Student: The target is a metallophosphatase, and its sequence is: MSGRIYFLGDNHVSHEKIWRGRGFKSMEEHDLAVALSIFETCGRDDSLYLLGDISFGGAVAFHQSMMAAWREHRRKVGGPVPAETDRPKFSINVVQGNHDKSNMLRDLVSCGWITNYHSLREFRVGGQKVVATHVPIHPDCLDRWGINVHGHLHAHSINDHRYKCVSWEHYKKPVWIEDLIKPRNIV
The starting binder, a nanobody, is: QVQLQESGGGLVQSGGSLRLSCAASRNISSLNAMGWYRQAPGNQRELVASILGDKFKTYVDSVKGRFTISRDIAENTVYLQMNSLNPEDTAVYYCKGFKKRGTDTYDYWGKGTQVTVSS

Predicted structure:
């Protein structure tokens, strides 16, 4: 059985400043909280799409934050503490952001954290076409049948129901695709 | 069945060196991580060293500075250079491989190779 599809944008692991605006006391506290939200949300067979700007400290910082969060999650819920070579039973894919270097993404594929990375990713859910990107795309690309799930804007959003910003600031966790595709005004 | 094959074990005097090799059979796709575990009689199997991709290396404290893990991704082979061996290193050494495909994870274990360090 396929799992759920989740989105999260702008993890910003090892970013020197973002943690202040997000209300954390340190970069370490921020990085742990973002990664912990992933393990608290995604389960077996789920697919997580990270919508860019995932790490400013390269693949090593991403690995370290994920391992710290996974170990904390396992201590809290019980079960074996994961080793450095363990990986969760959900997939992670990346839609590349403007700060995601290709060598970092290749390293994350090589070490098994991400399955693949893309410039753009399309989905279809219940007849609804969804396009996932890091930056929001031009409204002419979203004609009457498209929804754009994106990051980049952080706490800001576009006042148009076809755009769904999943930067950390909006939900503080990965967001299920079906929660995003509902019409804004159902009348 | 997919196999990992260890080689290079044997008997060595204290202070000596051994080089372990582990090759994955050619029908395994490239592994995301490989590593070495060991098990002495009466003990649980323990991690000795691991390598993620070809860059992130981890060692148990007792072997740091003495053992070196390395990997040839193209050959799907991992190596363990073991220097300054002492009798406490005596164990069966197992190769482990790990592969993630989407949501599926696969662990591969070798059959083990005996390392015996005499005093």
């Amino acid at each position: 059985m396929s799992g759920r599809i989740y989105f999260l944008g702008d993890n910003h692991v090892s970013h020197e400043k973002i943690w202040r605006g997000r209300g954390f006391k340190s970069m370490e506290e921020h990085d742990l909280a973002v990664a912990l939200s992933i393990f608290e949300t995604c389960g077996r067979d789920d697919s997580l799409y990270l919508l860019g700007d995932i790490s400013f400290g390269g693949a090593v910082a991403f690995h370290q934050s994920m391992m710290a969060a996974w170990r904390e999650h396992r201590r809290k819920v019980g079960g074996p503490v994961p080793a450095e070579t363990d990986r969760p039973k959900f997939s992670i894919n990346v839609v590349q952001g403007n700060h995601d270097k290709s060598n970092m993404l290749r390293d994350l594929v090589s070490c098994g954290w991400i399955t693949n990375y893309h410039s753009l990713r399309e989905f279809r859910v219940g007849g609804q076409k969804v396009v996932a990107t890091h930056v929001p795309i031009h409204p002419d690309c979203l004609d009457r049948w498209g929804i754009n799930v994106h990051g980049h804007l952080h706490a800001h959003s576009i006042n148009d129901h076809r755009y769904k910003c999943v930067s950390w600031e909006h939900y503080k966790k990965p967001v299920w695709i079906e929660d995003l595709i509902k019409p804004r005004n159902i009348v | 069945q997919v196999q990992l094959q260890e080689s290079g074990g044997g008997l060595v005097q204290s202070g000596g060196s051994l080089r372990l090799s582990c090759a994955a059979s050619r029908n395994i796709s490239s592994l995301n991580a490989m590593g070495w575990y060991r098990q002495a009689p009466g003990n649980q199997r323990e991690l000795v060293a691991s390598i993620l991709g070809d860059k992130f290396k981890t060692y148990v404290d007792s072997v740091k500075g003495r053992f070196t893990i390395s990997r040839d991704i193209a050959e799907n082979t991992v190596y363990l250079q073991m220097n300054s061996l002492n009798p406490e290193d005596t164990a069966v050494y197992y190769c482990k491989g790990f592969k993630k495909r989407g949501t599926d994870t696969y662990d591969y274990w070798g059959k083990g190779t005996q390392v015996t360090v005499s005093s």
Every gain, loss or tie discussed here, like the structures themselves, is a computed estimate rather than a measurement.

Student: Take D104R first, in CDR3, counting residues straight along the chain. Does this swap render the binder less effective at binding the target?

Tutor: No, more effective, and by a wide margin in the predictions. D104R becomes the parent for what follows. The contacts don't explain the gain. D104 has no steady contact with the target, and R104 ends up near the target's R44, a pairing of like charges that should, if anything, be slightly unfavorable. The benefit is predicted, but its source stays open.

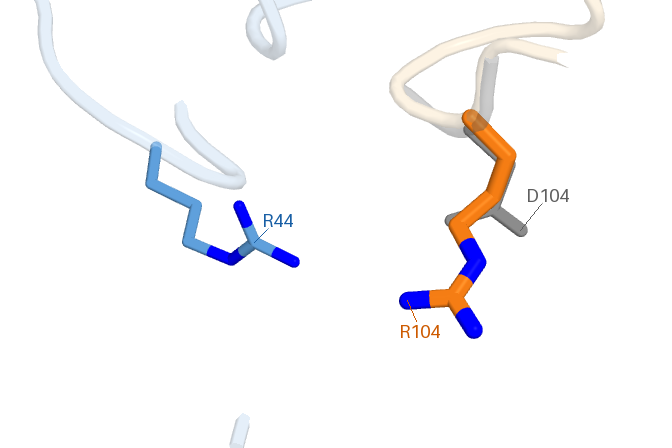
Close-up of D104R near the target's R44, with the old side chain in gray, the new one in orange and target residues in blue. Here and below, any dashes link polar atoms that lie close in one sampled model; the text counts only contacts that most of the models share.

Student: Next is M34V, in CDR1. With this swap, is binding to the target tightened or loosened?

Tutor: Tightened, by the look of it, and again the predicted gain is large, so M34V joins D104R in the parent. Neither M34 nor V34 has a steady contact with the target, so any effect must be indirect. Elsewhere, the binder's K100 adds an H-bond to the backbone of the target's P88, while L52 no longer packs against the target's E84. The new H-bond may help, but that is an inference.

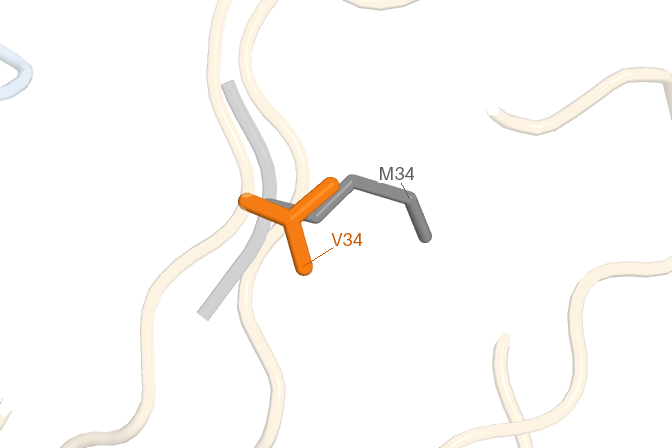
Close-up of M34V, with no target residue close enough to be drawn.

Student: Now a double mutant, S50N/T103Y, with one swap in CDR2 and one in CDR3. Describe its binding consequence.

Tutor: Decline, and a steep one as predicted; the parent stays as it was. On paper the contacts look respectable. S50 only grazes the target's E84 and T85, whereas N50 packs against T85. T103 sits against the target's D45, F90 and S91; Y103 keeps D45 and F90 and trades S91 for K89. The binder's T58 does lose its packing on E84. Perhaps the bulky tyrosine fits poorly where a small threonine sat, but the two swaps came together, so neither can be blamed alone.

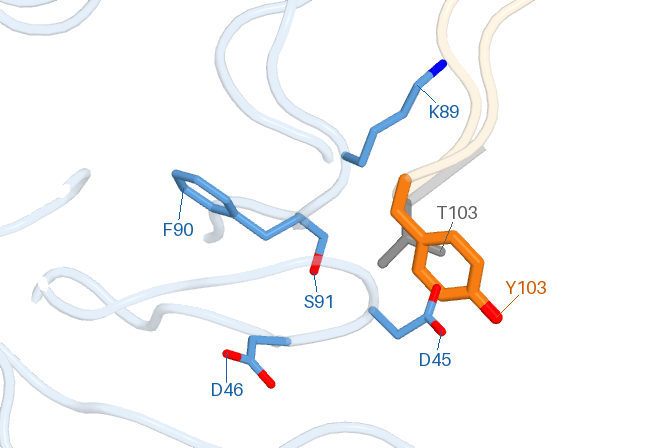
Close-up of T103Y beside the target's D45, D46, K89, F90 and S91.

Student: True or false: T58N/K100I, pairing a CDR2 swap with a CDR3 one, would cost the binder some of its binding to the target?

Tutor: True; much of the binding is predicted to be lost, and the parent is kept. In the parent, T58 packs on the target's E84, while K100 lies against the target's R87 and its side chain H-bonds to the backbone of P88 and F90. For the mutant, the model can't settle on how the binder sits, so no new contacts can be read. Isoleucine can't form lysine's H-bonds, which is a likely part of the problem, though this pair alone doesn't prove it.

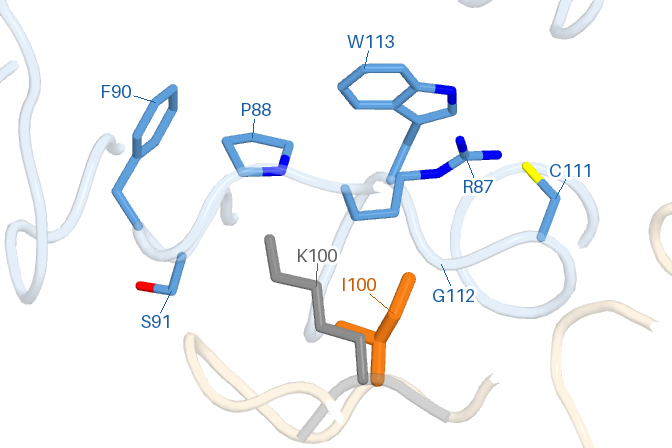
Close-up of K100I, laid onto the earlier design's pose, near the target's R87, P88, F90 and S91.

Student: Is binding to the target diminished in the N32R mutant, back in CDR1?

Tutor: Yes, severely diminished in the predictions, so the parent holds. N32 is a busy residue: its side chain H-bonds to the backbone of the target's V109 and S110, and it packs against C111 and G112. With R32, the model finds no dependable placement for the binder. Arginine is much larger than asparagine and carries a charge, so it probably can't take over that snug, neutral role.

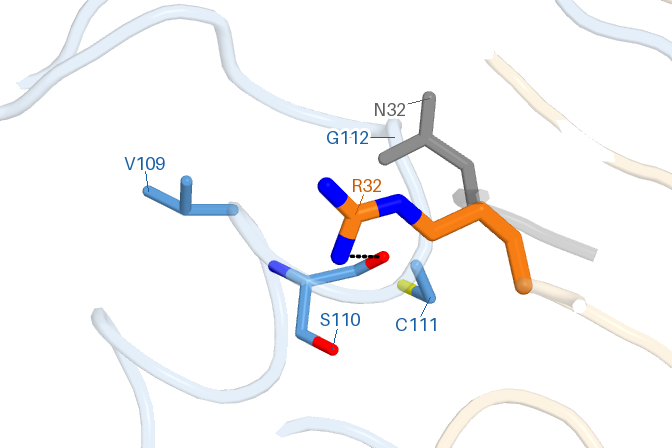
Close-up of N32R near the target's V109, S110, C111 and G112.

Student: T58F puts a large aromatic ring in CDR2. Does it render the binder less effective at binding the target?

Tutor: No; about equally effective, by prediction. With no gain to carry forward, the parent keeps T58. Threonine packs on the target's E84, and phenylalanine does too while also reaching H63. The extra contact buys nothing noticeable, a reminder that more touching surface needn't mean stronger predicted binding.

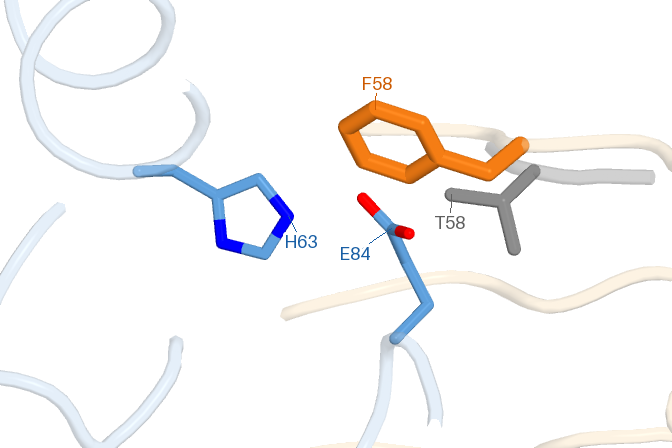
Close-up of T58F beside the target's H63 and E84.

Student: With N32F/G53F, one swap in CDR1 and one in CDR2, is binding to the target tightened or loosened?

Tutor: Loosened, by the look of it, and drastically; the parent is unchanged. N32 brings the H-bonds to V109 and S110 and the packing on C111 and G112, while G53 merely brushes the target's S110 and C111. The mutant yields no trustworthy pose. Phenylalanine can't replace asparagine's side-chain H-bonds, which probably hurts, but a second bulky ring arrives at G53, and the pair doesn't separate the two effects.

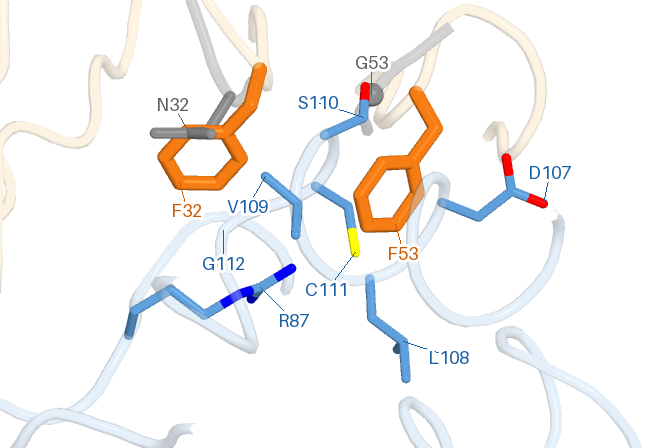
Close-up of N32F and G53F, laid onto the earlier design's pose, near the target's D107, V109, S110, C111 and G112.

Student: N32D is a much smaller change in shape. Describe its binding consequence.

Tutor: Decline, once more predicted to be large, so N32 remains in the parent. Aspartate is nearly the same size as asparagine, yet the model no longer places the binder reliably against V109, S110, C111 and G112. The chief difference is the negative charge, so the likely inference is that this spot wants a neutral polar group, not just one of the right size.

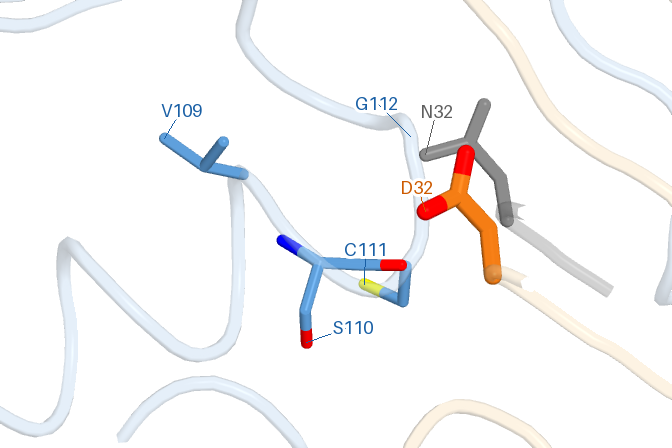
Close-up of N32D near the target's V109, S110, C111 and G112.

Student: True or false: S50N/G102L, in CDR2 and CDR3, would cost the binder some of its binding to the target?

Tutor: True, binding is lost in the predictions, though less dramatically than in the previous mutant. The parent stands. N50 again packs on the target's T85, and the binder's T103 picks up an H-bond to D45. L102 only grazes F90, S91 and T115, just as G102 does. These contacts don't account for the loss, and the pairing hides which swap matters more.

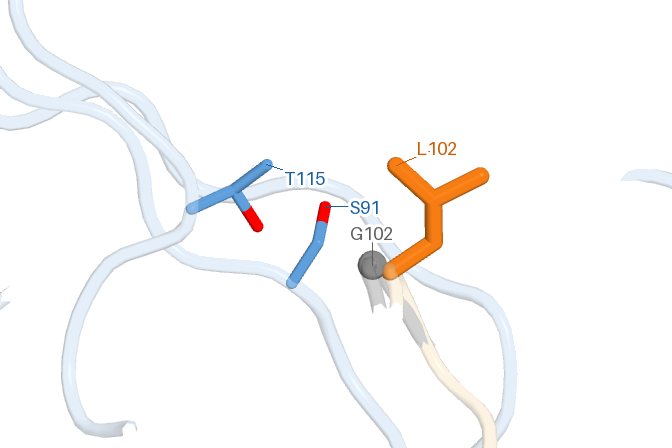
Close-up of G102L near the target's S91 and T115.

Student: Is binding to the target diminished in the N32L mutant?

Tutor: Yes, heavily diminished, as modelled, and the parent keeps its asparagine. Leucine is uncharged and not much bigger, but it is greasy and can't H-bond to the backbone of V109 and S110. The model again fails to find a firm pose. Losing those H-bonds is the plausible reason.

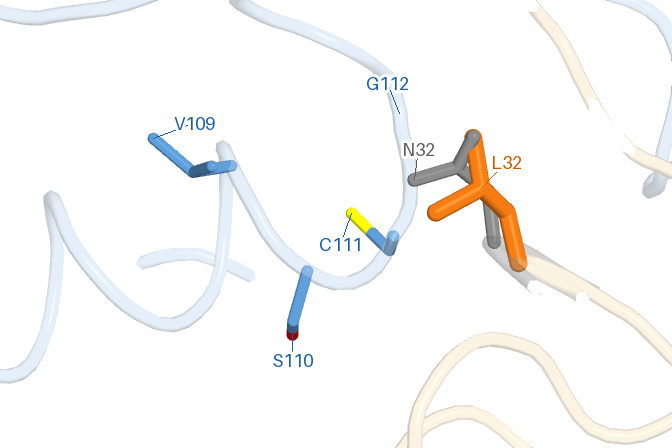
Close-up of N32L near the target's V109, S110, C111 and G112.

Student: What about N32Q/K100W, which touches CDR1 and CDR3 together? Does it render the binder less effective at binding the target?

Tutor: Yes, far less effective, according to the predictions; the parent is retained. Q32 keeps asparagine's chemical group on a longer side chain, and W100 replaces a flexible, charged lysine with a broad aromatic. N32's contacts with V109 to G112 and K100's with R87, P88 and F90 are all put at risk, and no clear pose emerges. Since both positions change, this mutant can't say whether glutamine alone would be tolerated.

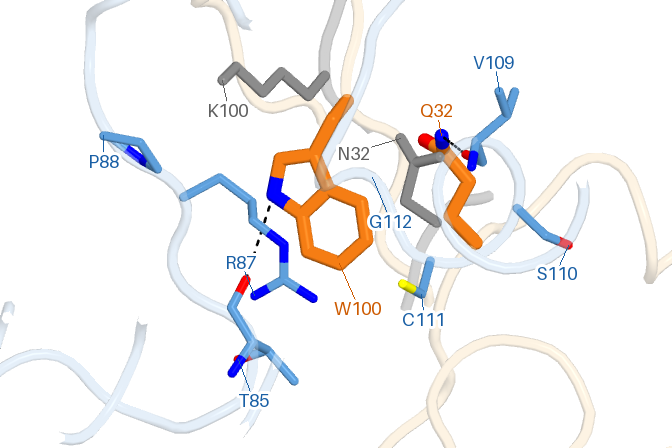
Close-up of N32Q and K100W near the target's T85, R87, P88 and V109 to G112.

Student: With A33M/D54E, in CDR1 and CDR2, is binding to the target tightened or loosened?

Tutor: Loosened, by the look of it, and by a large amount, so neither swap is carried forward. A33 packs on the target's T85, and D54 lightly touches S110. The mutant has no well-defined modelled pose. Methionine is much bulkier than alanine and may crowd T85, but D54E came along with it, so the blame can't be assigned.

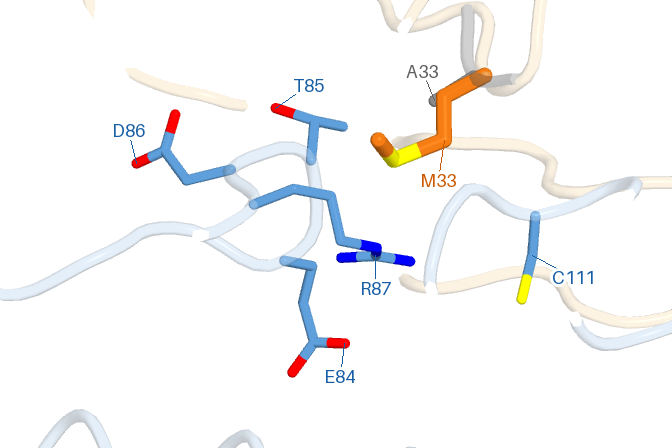
Close-up of A33M near the target's E84, T85, D86, R87 and C111.

Student: Describe the binding consequence of the L52H mutant, in CDR2.

Tutor: Decline, a plain one in the predictions, and the parent keeps L52. Leucine packs on the target's H63 and T85. H52 stays on T85, gives up H63, and gains packing on E84 plus an H-bond to R87. Nearby, the binder's K96 gains an H-bond to T85 and F98 reaches D86. Despite these additions the mutant falls behind, perhaps because the polar ring is a poorer match for leucine's greasy packing.

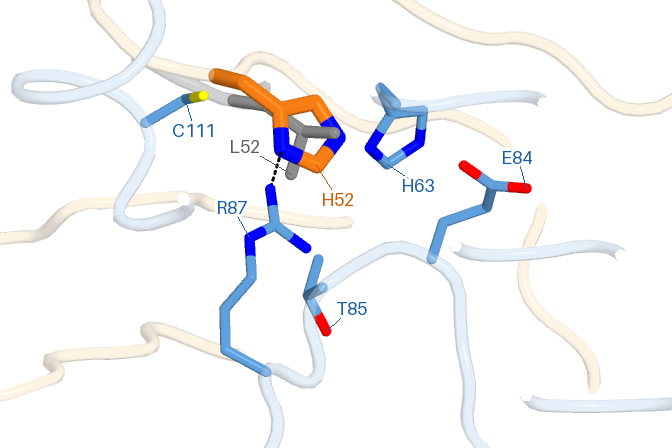
Close-up of L52H near the target's H63, E84, T85, R87 and C111.

Student: True or false: K55G, also in CDR2, would cost the binder some of its binding to the target?

Tutor: False; binding is predicted to be retained at about the same level. That isn't an improvement, so K55 stays in the parent. The result is striking because K55 makes a salt bridge with the target's D107, and G55 makes no steady contact. The binder's L52 now packs on C111, and D54 packs on D107 despite the like charges. The new packing may offset the lost salt bridge, which seems dispensable here.

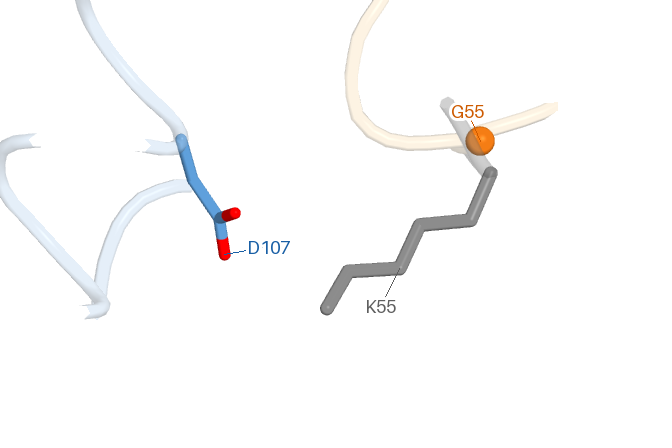
Close-up of K55G near the target's D107.

Student: Is binding to the target diminished in the K100L mutant?

Tutor: Yes, greatly diminished in the modelling; the parent keeps K100. This time the position is changed alone. Lysine packs on R87 and H-bonds to the backbone of P88 and F90, and leucine can't make those H-bonds. The pose becomes unreliable. That supports the suspicion that K100I did real harm in its earlier pairing, although it can't prove it.

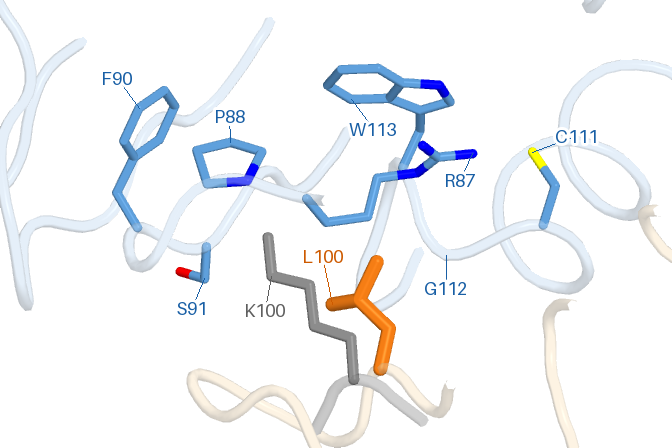
Close-up of K100L, laid onto the earlier design's pose, near the target's R87, P88, F90 and S91.

Student: F98Y adds only a hydroxyl in CDR3. Does it render the binder less effective at binding the target?

Tutor: Yes, plainly less effective, by prediction, so F98 stays in the parent. Yet the contact list grows: F98 packs on the target's R87, while Y98 packs on T85, D86 and R87 and H-bonds to the backbone of R87. The binder's K55 also packs on D107. Nothing in these contacts explains the loss.

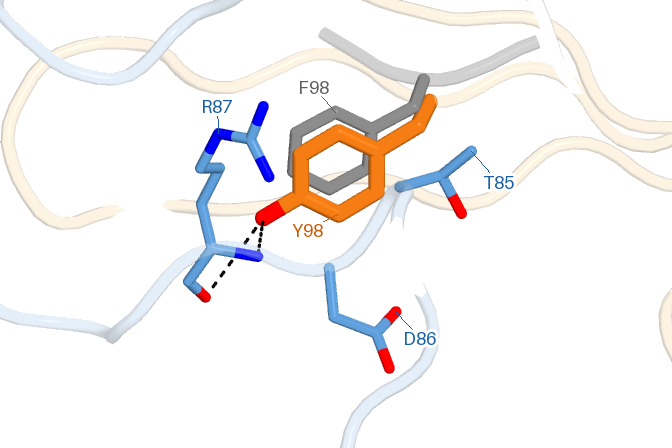
Close-up of F98Y near the target's T85, D86 and R87.

Student: With F98L/T105V, both in CDR3, is binding to the target tightened or loosened?

Tutor: Tightened, by the look of it; the predicted gain is clear, and this mutant replaces the parent. L98 packs on D86 as well as R87. T105 gives up its H-bond to the target's K89, and V105 packs on R87 instead. Greasy packing around R87 may be worth more than that H-bond, but the swaps were made together, so the credit is shared.

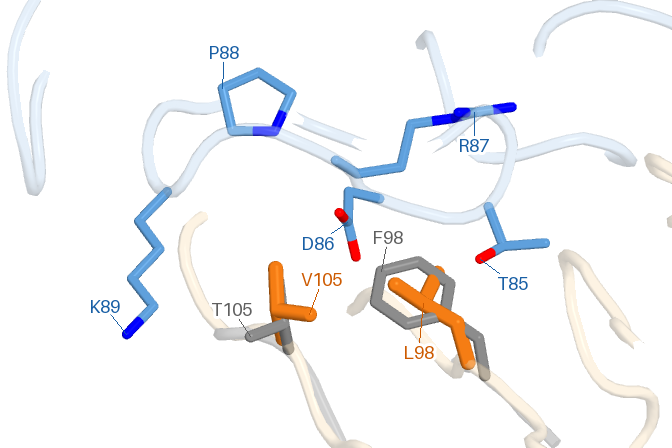
Close-up of F98L and T105V near the target's T85, D86, R87, P88 and K89.

Student: So which design comes out on top overall?

Tutor: That last mutant, which carries D104R, M34V, F98L and T105V and is predicted to bind far better than the starting binder.
Its sequence is: QVQLQESGGGLVQSGGSLRLSCAASRNISSLNAVGWYRQAPGNQRELVASILGDKFKTYVDSVKGRFTISRDIAENTVYLQMNSLNPEDTAVYYCKGLKKRGTRVYDYWGKGTQVTVSS

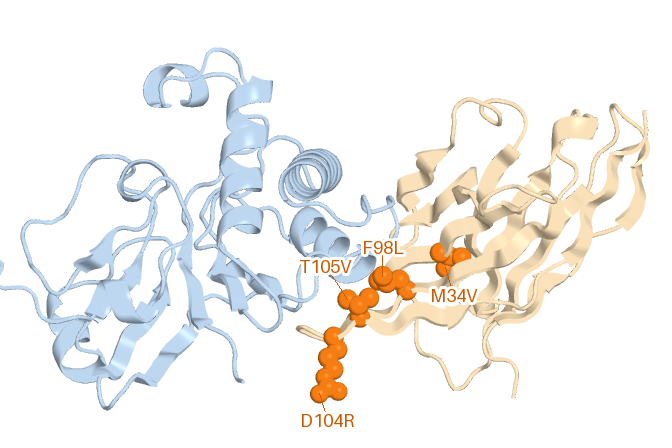
The whole final complex, target in pale blue and binder in pale orange, with the changed side chains as orange spheres.

Student: What does this target want from a binder, then?

Tutor: The predictions favor a small, neutral, H-bonding side chain at 32, facing the target's V109 to G112. Asparagine does this; arginine, aspartate and leucine each fail alone, and phenylalanine and glutamine fail in pairs. At 100 they favor a long, H-bonding lysine against R87, P88 and F90. Avoid leucine there, and probably isoleucine and tryptophan, which were only tried in pairs.

At 52, greasy leucine suits H63 and T85 better than histidine. Around R87, leucine at 98 with valine at 105 is favored as a pair, while tyrosine at 98 is not. Small residues look safer at 33, 50, 53, 102 and 103, though every larger one was tested alongside another swap. Positions 55 and 58 look forgiving. Finally, D104R and M34V are predicted to help greatly without an obvious contact to thank, so don't judge a swap by its contacts alone.